Side-chain changes in a minibinder against an OmpH family protein

The target is an OmpH family outer membrane protein from Alteromonadales.

Target sequence: MKSLVKNTAVALLASLTLAGTAQAADQKIATVDVQSIFTQIPQAKDIQETIKNEFAEKFTEVSKLESDIKFNLEKLKRDGATMSNAQQEELKTKITNLQQEYQAKGKPLQDELQRRQVEERNRLLALIKQAIDAEAQNGKYDLVLHKNAVAFVKGEADISSKIVDRVSKIK

Starting minibinder: SDLREAFDDAMKELRRILREVSKKLGPENAEFLRAAMRFFKFRIALYDDDDDDDDDDDEERLRRAAKQLVENAQLILELAE

In silico complex, binder last:
């Protein structure tokens, strides 16, 4: 009788322990589509206009070199057969020099443009992260996942439009 | 039917011409064409489609630039012969 009571008490404690560990609280989970947010916020369009205005003079300079190259290529095509060999070589050298100037000016311009786009994109991603953190706190979410990591989510768990709204209000 | 389609068509033709220029003229002339293609990609990426009145003028300028780039590449290849 004593051993039966001891064995029954151990089994009840083991059952209680297992039941207690199985009662994990429900998690409130949201998803965000960061790429979709980025394309919808007005600050992304502001970046494009800011960069376009910042580089306008240099774009004009490079476009003039393109036009000068075109003019001389057309001249060589039209008039090349009636030119002396010396005149042809002079025109070909001029075209080569313009092409080299185009590359010398275009390459640093392209690198600086790319750097500016990355800087502005990273600044905007930081704003999106701040908005996600604020919405997670406001909505009492335990976890916010990138939509790319999720095979399925209900529509109401996708908070991307709320993030767009928050970021759009940041000045 | 829009600027994106015209850009894609131009880039496809430019890649074809670039292969021929690389074979016939060597890497220096091919690098000029690569630089021009990269620069044009950045101009397209900066295109703003929110403003219809400005967009019409900018779109036409970019369409002409695409045509001019293909024509310049064709001229370079023709003159290599």
């Amino acid at each position: 009788m004593k051993s039966l009571v001891k064995n029954t008490a151990v089994a009840l404690l083991a059952s209680l322990t297992l039941a207690g560990t199985a009662q994990a609280a429900d998690q409130k989970i949201a998803t965000v589509d960061v790429q979709s947010i980025f394309t919808q916020i007005p600050q992304a369009k502001d970046i494009q206009e800011t960069i376009k205005n910042e580089f306008a003079e240099k774009f004009t300079e490079v476009s003039k070199l393109e036009s000068d190259i075109k003019f001389n290529l057309e001249k060589l095509k039209r008039d090349g057969a009636t030119m002396s060999n010396a005149q042809q070589e002079e025109l070909k050298t001029k075209i080569t020099n313009l092409q080299q100037e185009y590359q010398a000016k275009g390459k640093p311009l392209q690198d600086e443009l790319q750097r500016r786009q990355v800087e502005e994109r990273n600044r905007l991603l930081a704003l999106i992260k701040q908005a996600i953190d604020a919405e997670a706190q406001n909505g009492k979410y335990d976890l916010v996942l990138h939509k790319n990591a999720v095979a399925f989510v209900k529509g109401e768990a996708d908070i991307s439009s709320k993030i767009v709204d928050r970021v759009s209000k940041i000045k | 039917s829009d600027l994106r389609e015209a850009f894609d068509d131009a880039m496809k033709e430019l890649r074809r011409i670039l292969r021929e220029v690389s074979k016939k003229l060597g890497p220096e002339n091919a690098e000029f064409l690569r630089a021009a293609m990269r620069f044009f990609k950045f101009r397209i990426a900066l295109y703003d489609d929110d403003d219809d009145d400005d967009d019409d003028d900018d779109e036409e300028r970019l369409r002409r630039a695409a045509k001019q780039l293909v024509e310049n590449a064709q001229l370079i290849l023709e003159l290599a012969e």

All structures and binding outcomes here come from computed models rather than measurement.

The first round makes F39Q and R43K in the binder's second helix. Phe39 rests against the target's Phe59, Val62 and Leu109, while Arg43 grazes its Ser63 and Glu66. The pair is predicted to be highly unfavorable for binding and is dropped. No reliable bound arrangement emerges. Losing an aromatic ring from a hydrophobic patch is a plausible cause, though either change could contribute.

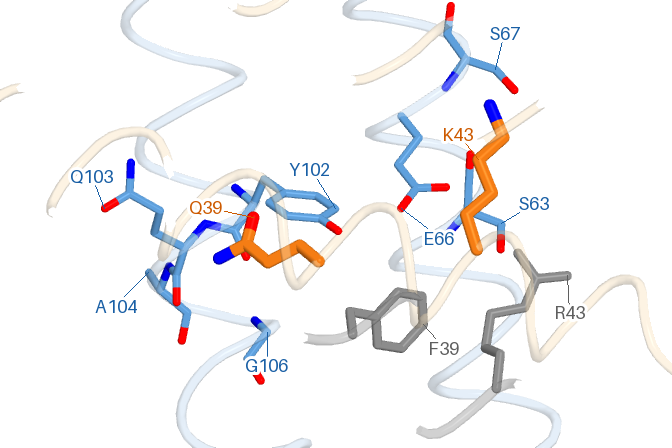
F39Q and R43K laid onto the earlier pose near target Ser63, Glu66 and Tyr102, with old side chains gray, new ones orange and target residues blue. Throughout, dashed lines are the polar contacts of just the one model drawn; the text counts only contacts that most of the models share.

Next, L75F replaces a third-helix leucine lying against the target's Leu73 and Lys77. On this prediction, the change would make binding much weaker, so leucine stays. The model cannot place the variant confidently, which suggests that a rigid ring fits poorly here.

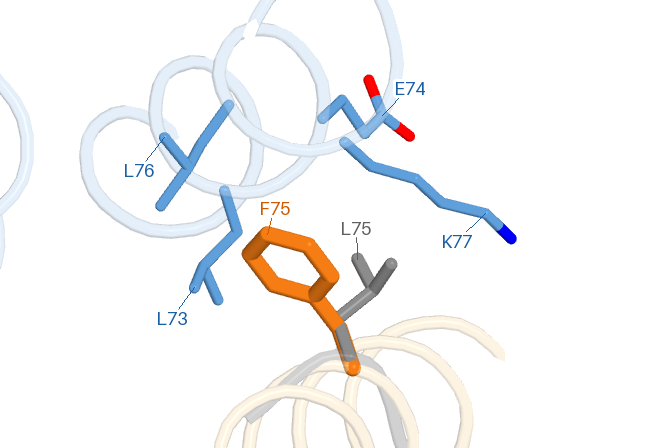
L75F laid onto the earlier pose beside target Leu73 and Lys77.

N29D and F40M follow in the second helix, where Asn29 brushes the target's Gln99 and Phe40 has no lasting contact. Against the running best, the pair likely wins on binding, and both changes are carried forward. Asp29 hydrogen-bonds to Gln99, while Met40 still has no steady partner. The binder's Arg43 also gains a salt bridge to target Glu66, and its Leu46 meets target Leu113. These contacts may explain the gain, but neither change is tested alone.

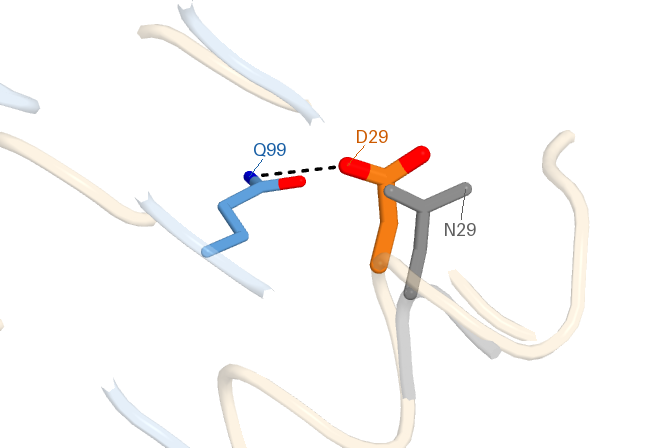
N29D beside target Gln99.

The next round combines F32S and A45V. Phe32 nestles among the target's Ile69, Gln99 and Tyr102, and Ala45 skims its Gln48. With these changes, predicted binding comes out far weaker than for the running best, and both are discarded. There is no dependable pose to inspect. Serine probably leaves the ring's space unfilled, although valine, a poorer helix former than alanine, may share the blame.

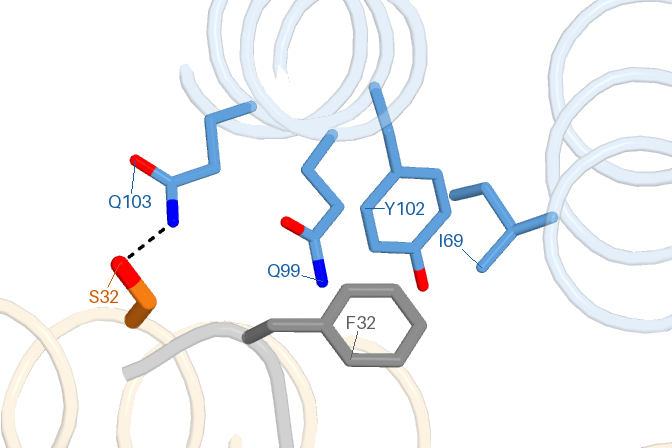
F32S with target Ile69, Gln99 and Tyr102.

A36W and R38L alter Ala36, which sits against the target's Tyr102, and Arg38, now only lightly touching its Gln110. The modelled effect on binding is strongly negative, and neither is kept. The complex is too uncertain to assign contacts. Tryptophan may be too bulky for a space that held a methyl group, but its effect cannot be separated from leucine's.

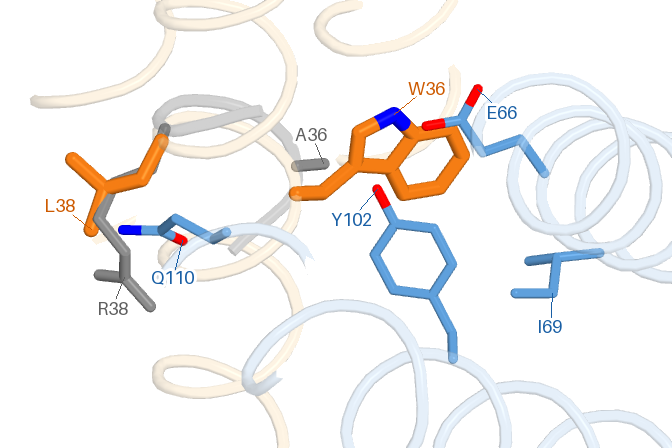
A36W and R38L with target Tyr102 and Gln110.

F42M exchanges a second-helix ring that leans on the target's Gln110 and Leu113. It is predicted to be favorable for binding and joins the running best. Met42 keeps both partners. Nearby, binder Phe39 reaches target Tyr102, binder Arg43 meets target Phe59, and binder Leu46 gains a backbone hydrogen bond to target Gln48, though binder Ala35 loses one to Gln110. A flexible hydrophobic chain may let the helix settle more closely.

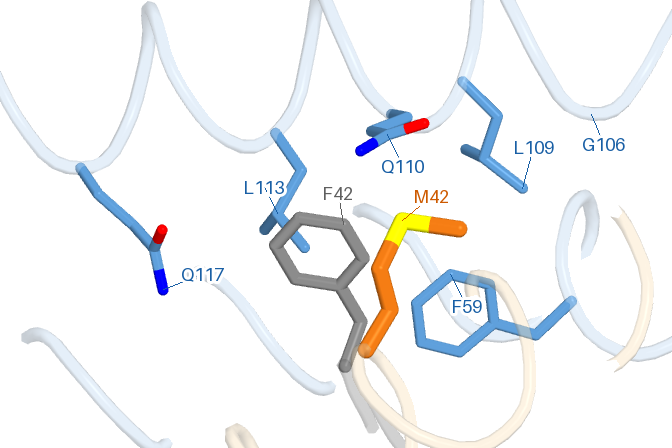
F42M among target Phe59, Leu109, Gln110 and Leu113.

D29Q and N72I involve both contacting helices. Asp29 hydrogen-bonds to the target's Gln99, and Asn72 lies against its Lys70. On this prediction, the pair would make binding stronger, and both are retained. Gln29 preserves the hydrogen bond, so that contact needs no charge. Ile72 touches Glu66 as well as Lys70, perhaps covering the nonpolar stems of these charged target residues. The individual contributions remain unresolved.

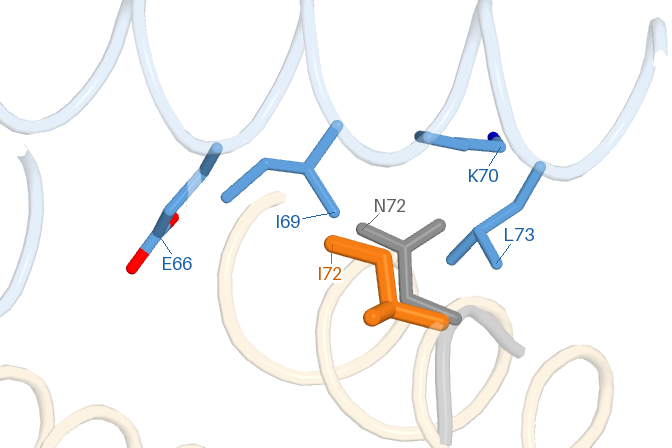
N72I near target Glu66 and Lys70.

A36V, R38A and K41S come together. Ala36 contacts the target's Tyr102, Arg38 now rests on its Gln110, and Lys41 has no steady partner. Against the running best, the trio likely ties on binding and is set aside. Val36 stays on Tyr102, Ala38 scarcely reaches Gln110, and Ser41 remains free. The long arginine appears dispensable, unless gains elsewhere mask its loss.

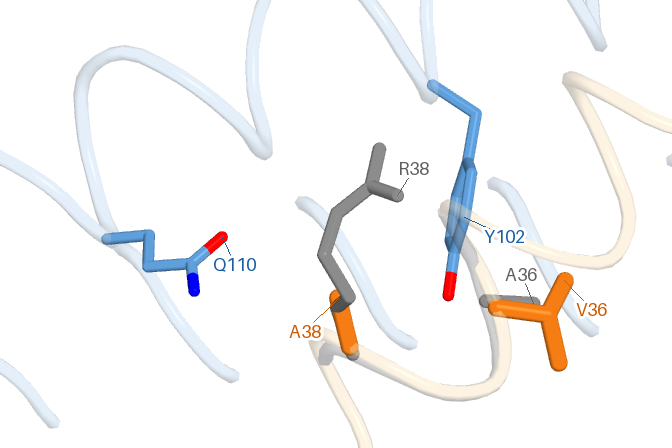
A36V and R38A with target Tyr102 and Gln110.

Another round joins E31A, A36V and I44K. Glu31 makes a backbone hydrogen bond with the target's Gln103, Ala36 touches its Tyr102, and Ile44 has no regular contact. With these changes, computed binding comes out stronger than for the running best, and all are adopted. Ala31 only grazes Gln103, Val36 holds Tyr102, and Lys44 stays unengaged. The binder's Phe32 now forms a backbone hydrogen bond with Gln103, and its Ala35 meets Tyr102 and Gln103. Closer seating of this stretch may be responsible, but no single change can claim the credit.

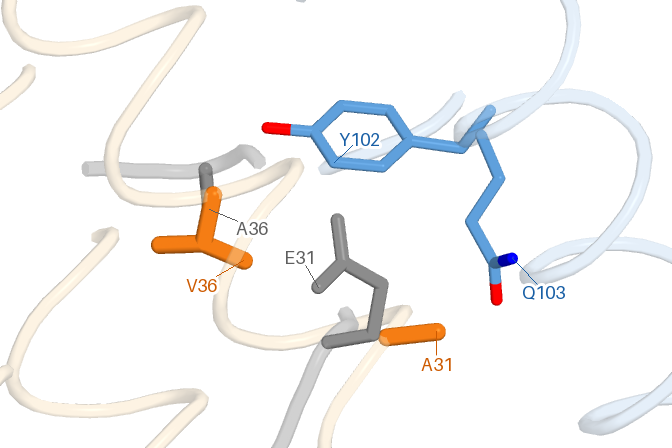
A36V and E31A with target Tyr102 and Gln103.

In the third helix, L69T and I76T replace residues resting on the target's Glu66 and Leu73, respectively. The predicted effect on binding is neutral, and the running best stands. Both threonines nearly lose touch with those partners, while binder Leu79 picks up Leu73. The original contacts may contribute little, or the new one may compensate.

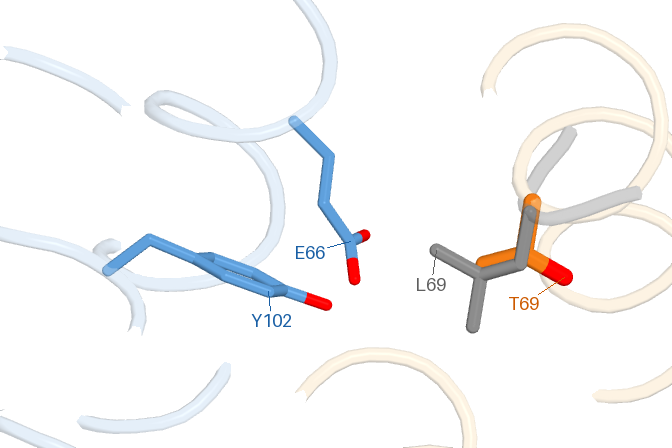
L69T near target Glu66 and Tyr102.

A35N and E78M change Ala35, against the target's Tyr102 and Gln103, and Glu78, salt-bridged to its Lys77. The pair is modelled as neutral for binding and is not taken forward. Asn35 keeps its neighbors and adds a hydrogen bond to the Tyr102 backbone, while Met78 lies along Lys77. One polar interaction may simply offset the loss of another.

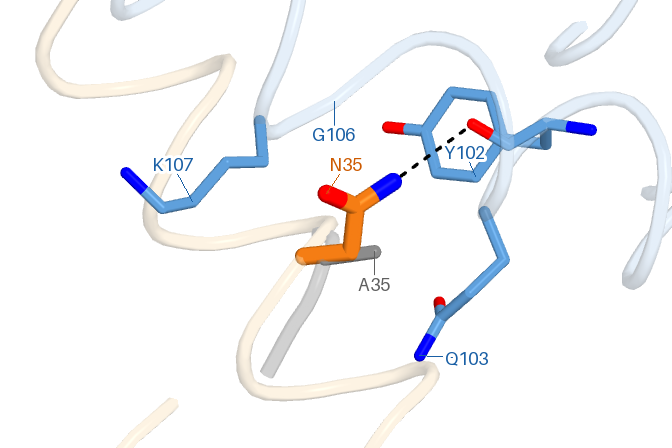
A35N with target Tyr102 and Gln103.

Y47V and L79I alter Tyr47, which leans on the target's Lys52, and Leu79, which touches its Leu76 and Lys77. On this prediction, they would make binding no different, and both are left behind. Val47 merely brushes target Gln48, whereas Ile79 keeps the leucine's partners and adds target Leu73. These helix ends seem tolerant, though opposing effects could cancel.

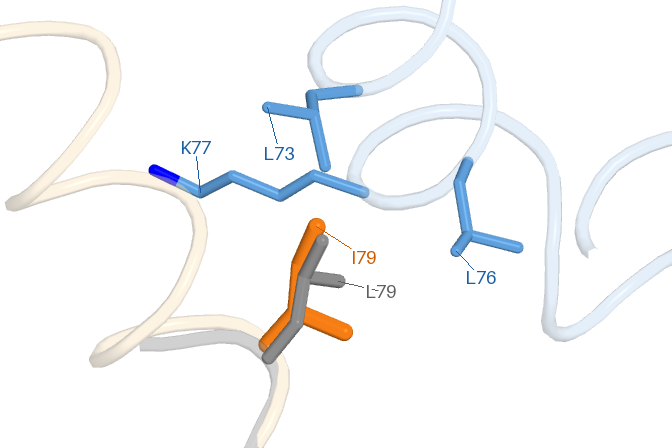
L79I with target Leu73, Leu76 and Lys77.

F39D is paired with the loop change D53L. Phe39 now sits among the target's Phe59, Val62, Tyr102, Lys105 and Gly106, and Asp53 forms a salt bridge with its Lys45. Against the running best, the pair likely loses on binding and is dropped. Asp39 hydrogen-bonds to Tyr102 but gives up the ring's packing and approaches the like-charged target Glu66. Leu53 finds no stable partner. Lost packing, repulsion and the broken bridge could all contribute.

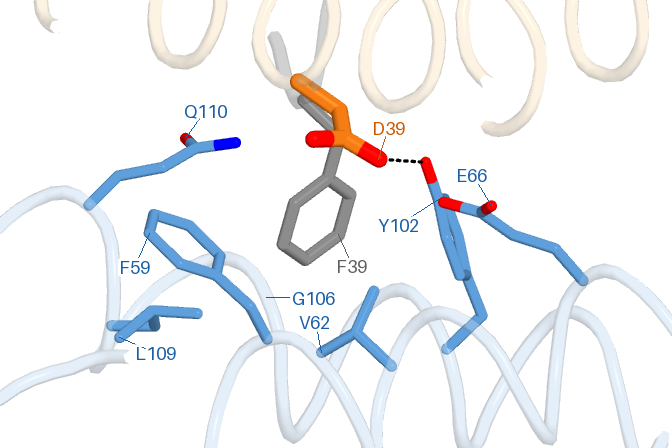
F39D near target Phe59, Val62, Glu66 and Tyr102.

F39R and Q68S replace the same ring and a third-helix glutamine that hydrogen-bonds to the target's Ser67 and rests on its Lys70. With these changes, expected binding comes out weaker than for the running best, so neither stays. Arg39 contacts target Phe59, hydrogen-bonds to Ser63 and pairs with Glu66, while Ser68 hardly reaches Lys70. Glutamine, aspartate and arginine at 39 all accompany predicted losses, suggesting a need for hydrophobic bulk, although each came with another change.

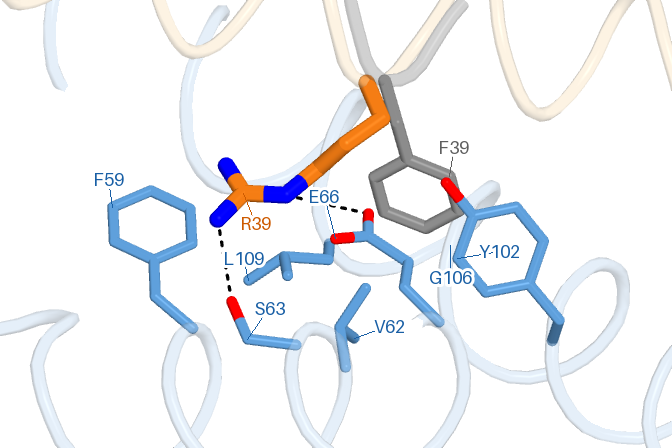
F39R near target Phe59, Ser63 and Glu66.

R43V shortens a side chain that lies on the target's Phe59, hydrogen-bonds to its Ser63 and forms a salt bridge with its Glu66. The computed effect on binding is negative, and arginine stays. Val43 holds no steady contact, presumably lacking both the reach and the charged tip these partners call for.

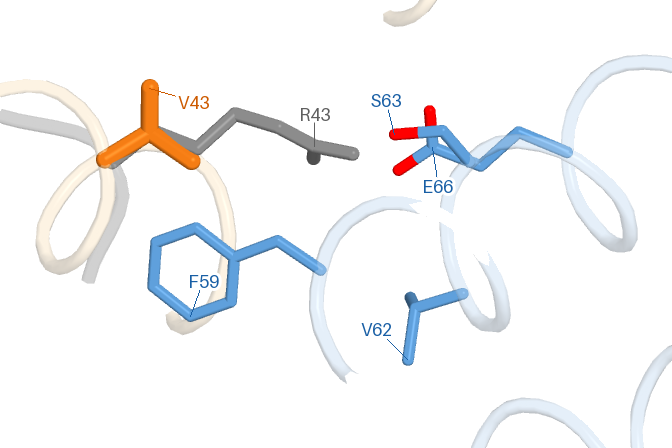
R43V with target Phe59, Ser63 and Glu66.

The best design overall carries N29Q, E31A, A36V, F40M, F42M, I44K and N72I. It has a confidently modelled interface and is predicted to bind far better than the start.

Final sequence: SDLREAFDDAMKELRRILREVSKKLGPEQAAFLRAVMRFMKMRKALYDDDDDDDDDDDEERLRRAAKQLVEIAQLILELAE

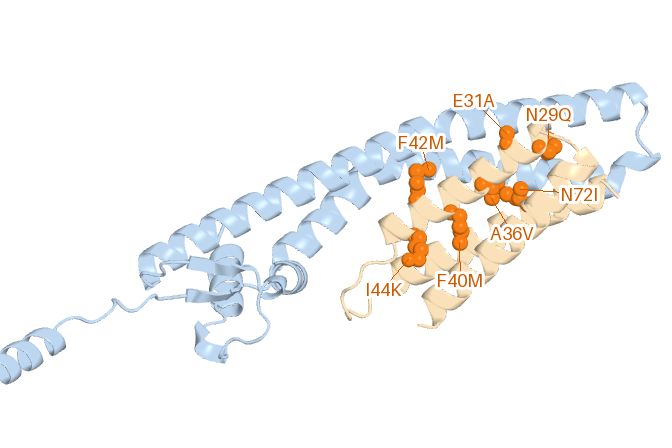
The final complex, with the target pale blue, the binder pale orange and side chains that differ from the start as orange spheres.

The predictions favor an interface centered on the binder's second helix. Phe32 and Phe39 supply aromatic bulk around the target's Tyr102, with Phe39 also covering its Phe59 and Val62. Position 42 does better with methionine than phenylalanine beside target Leu113, and 43 suits arginine reaching target Ser63 and Glu66. The favored designs also have a hydrogen-bonding group at 29 and a compact residue at 36. On the third helix, they keep Leu75 against target Leu73 and place Ile72 along target Glu66 and Lys70, while 69, 76, 78 and 79 appear more forgiving. The models argue most directly against phenylalanine at 75 and valine at 43 and, from combined changes, against polar replacements at 32 or 39 and tryptophan at 36.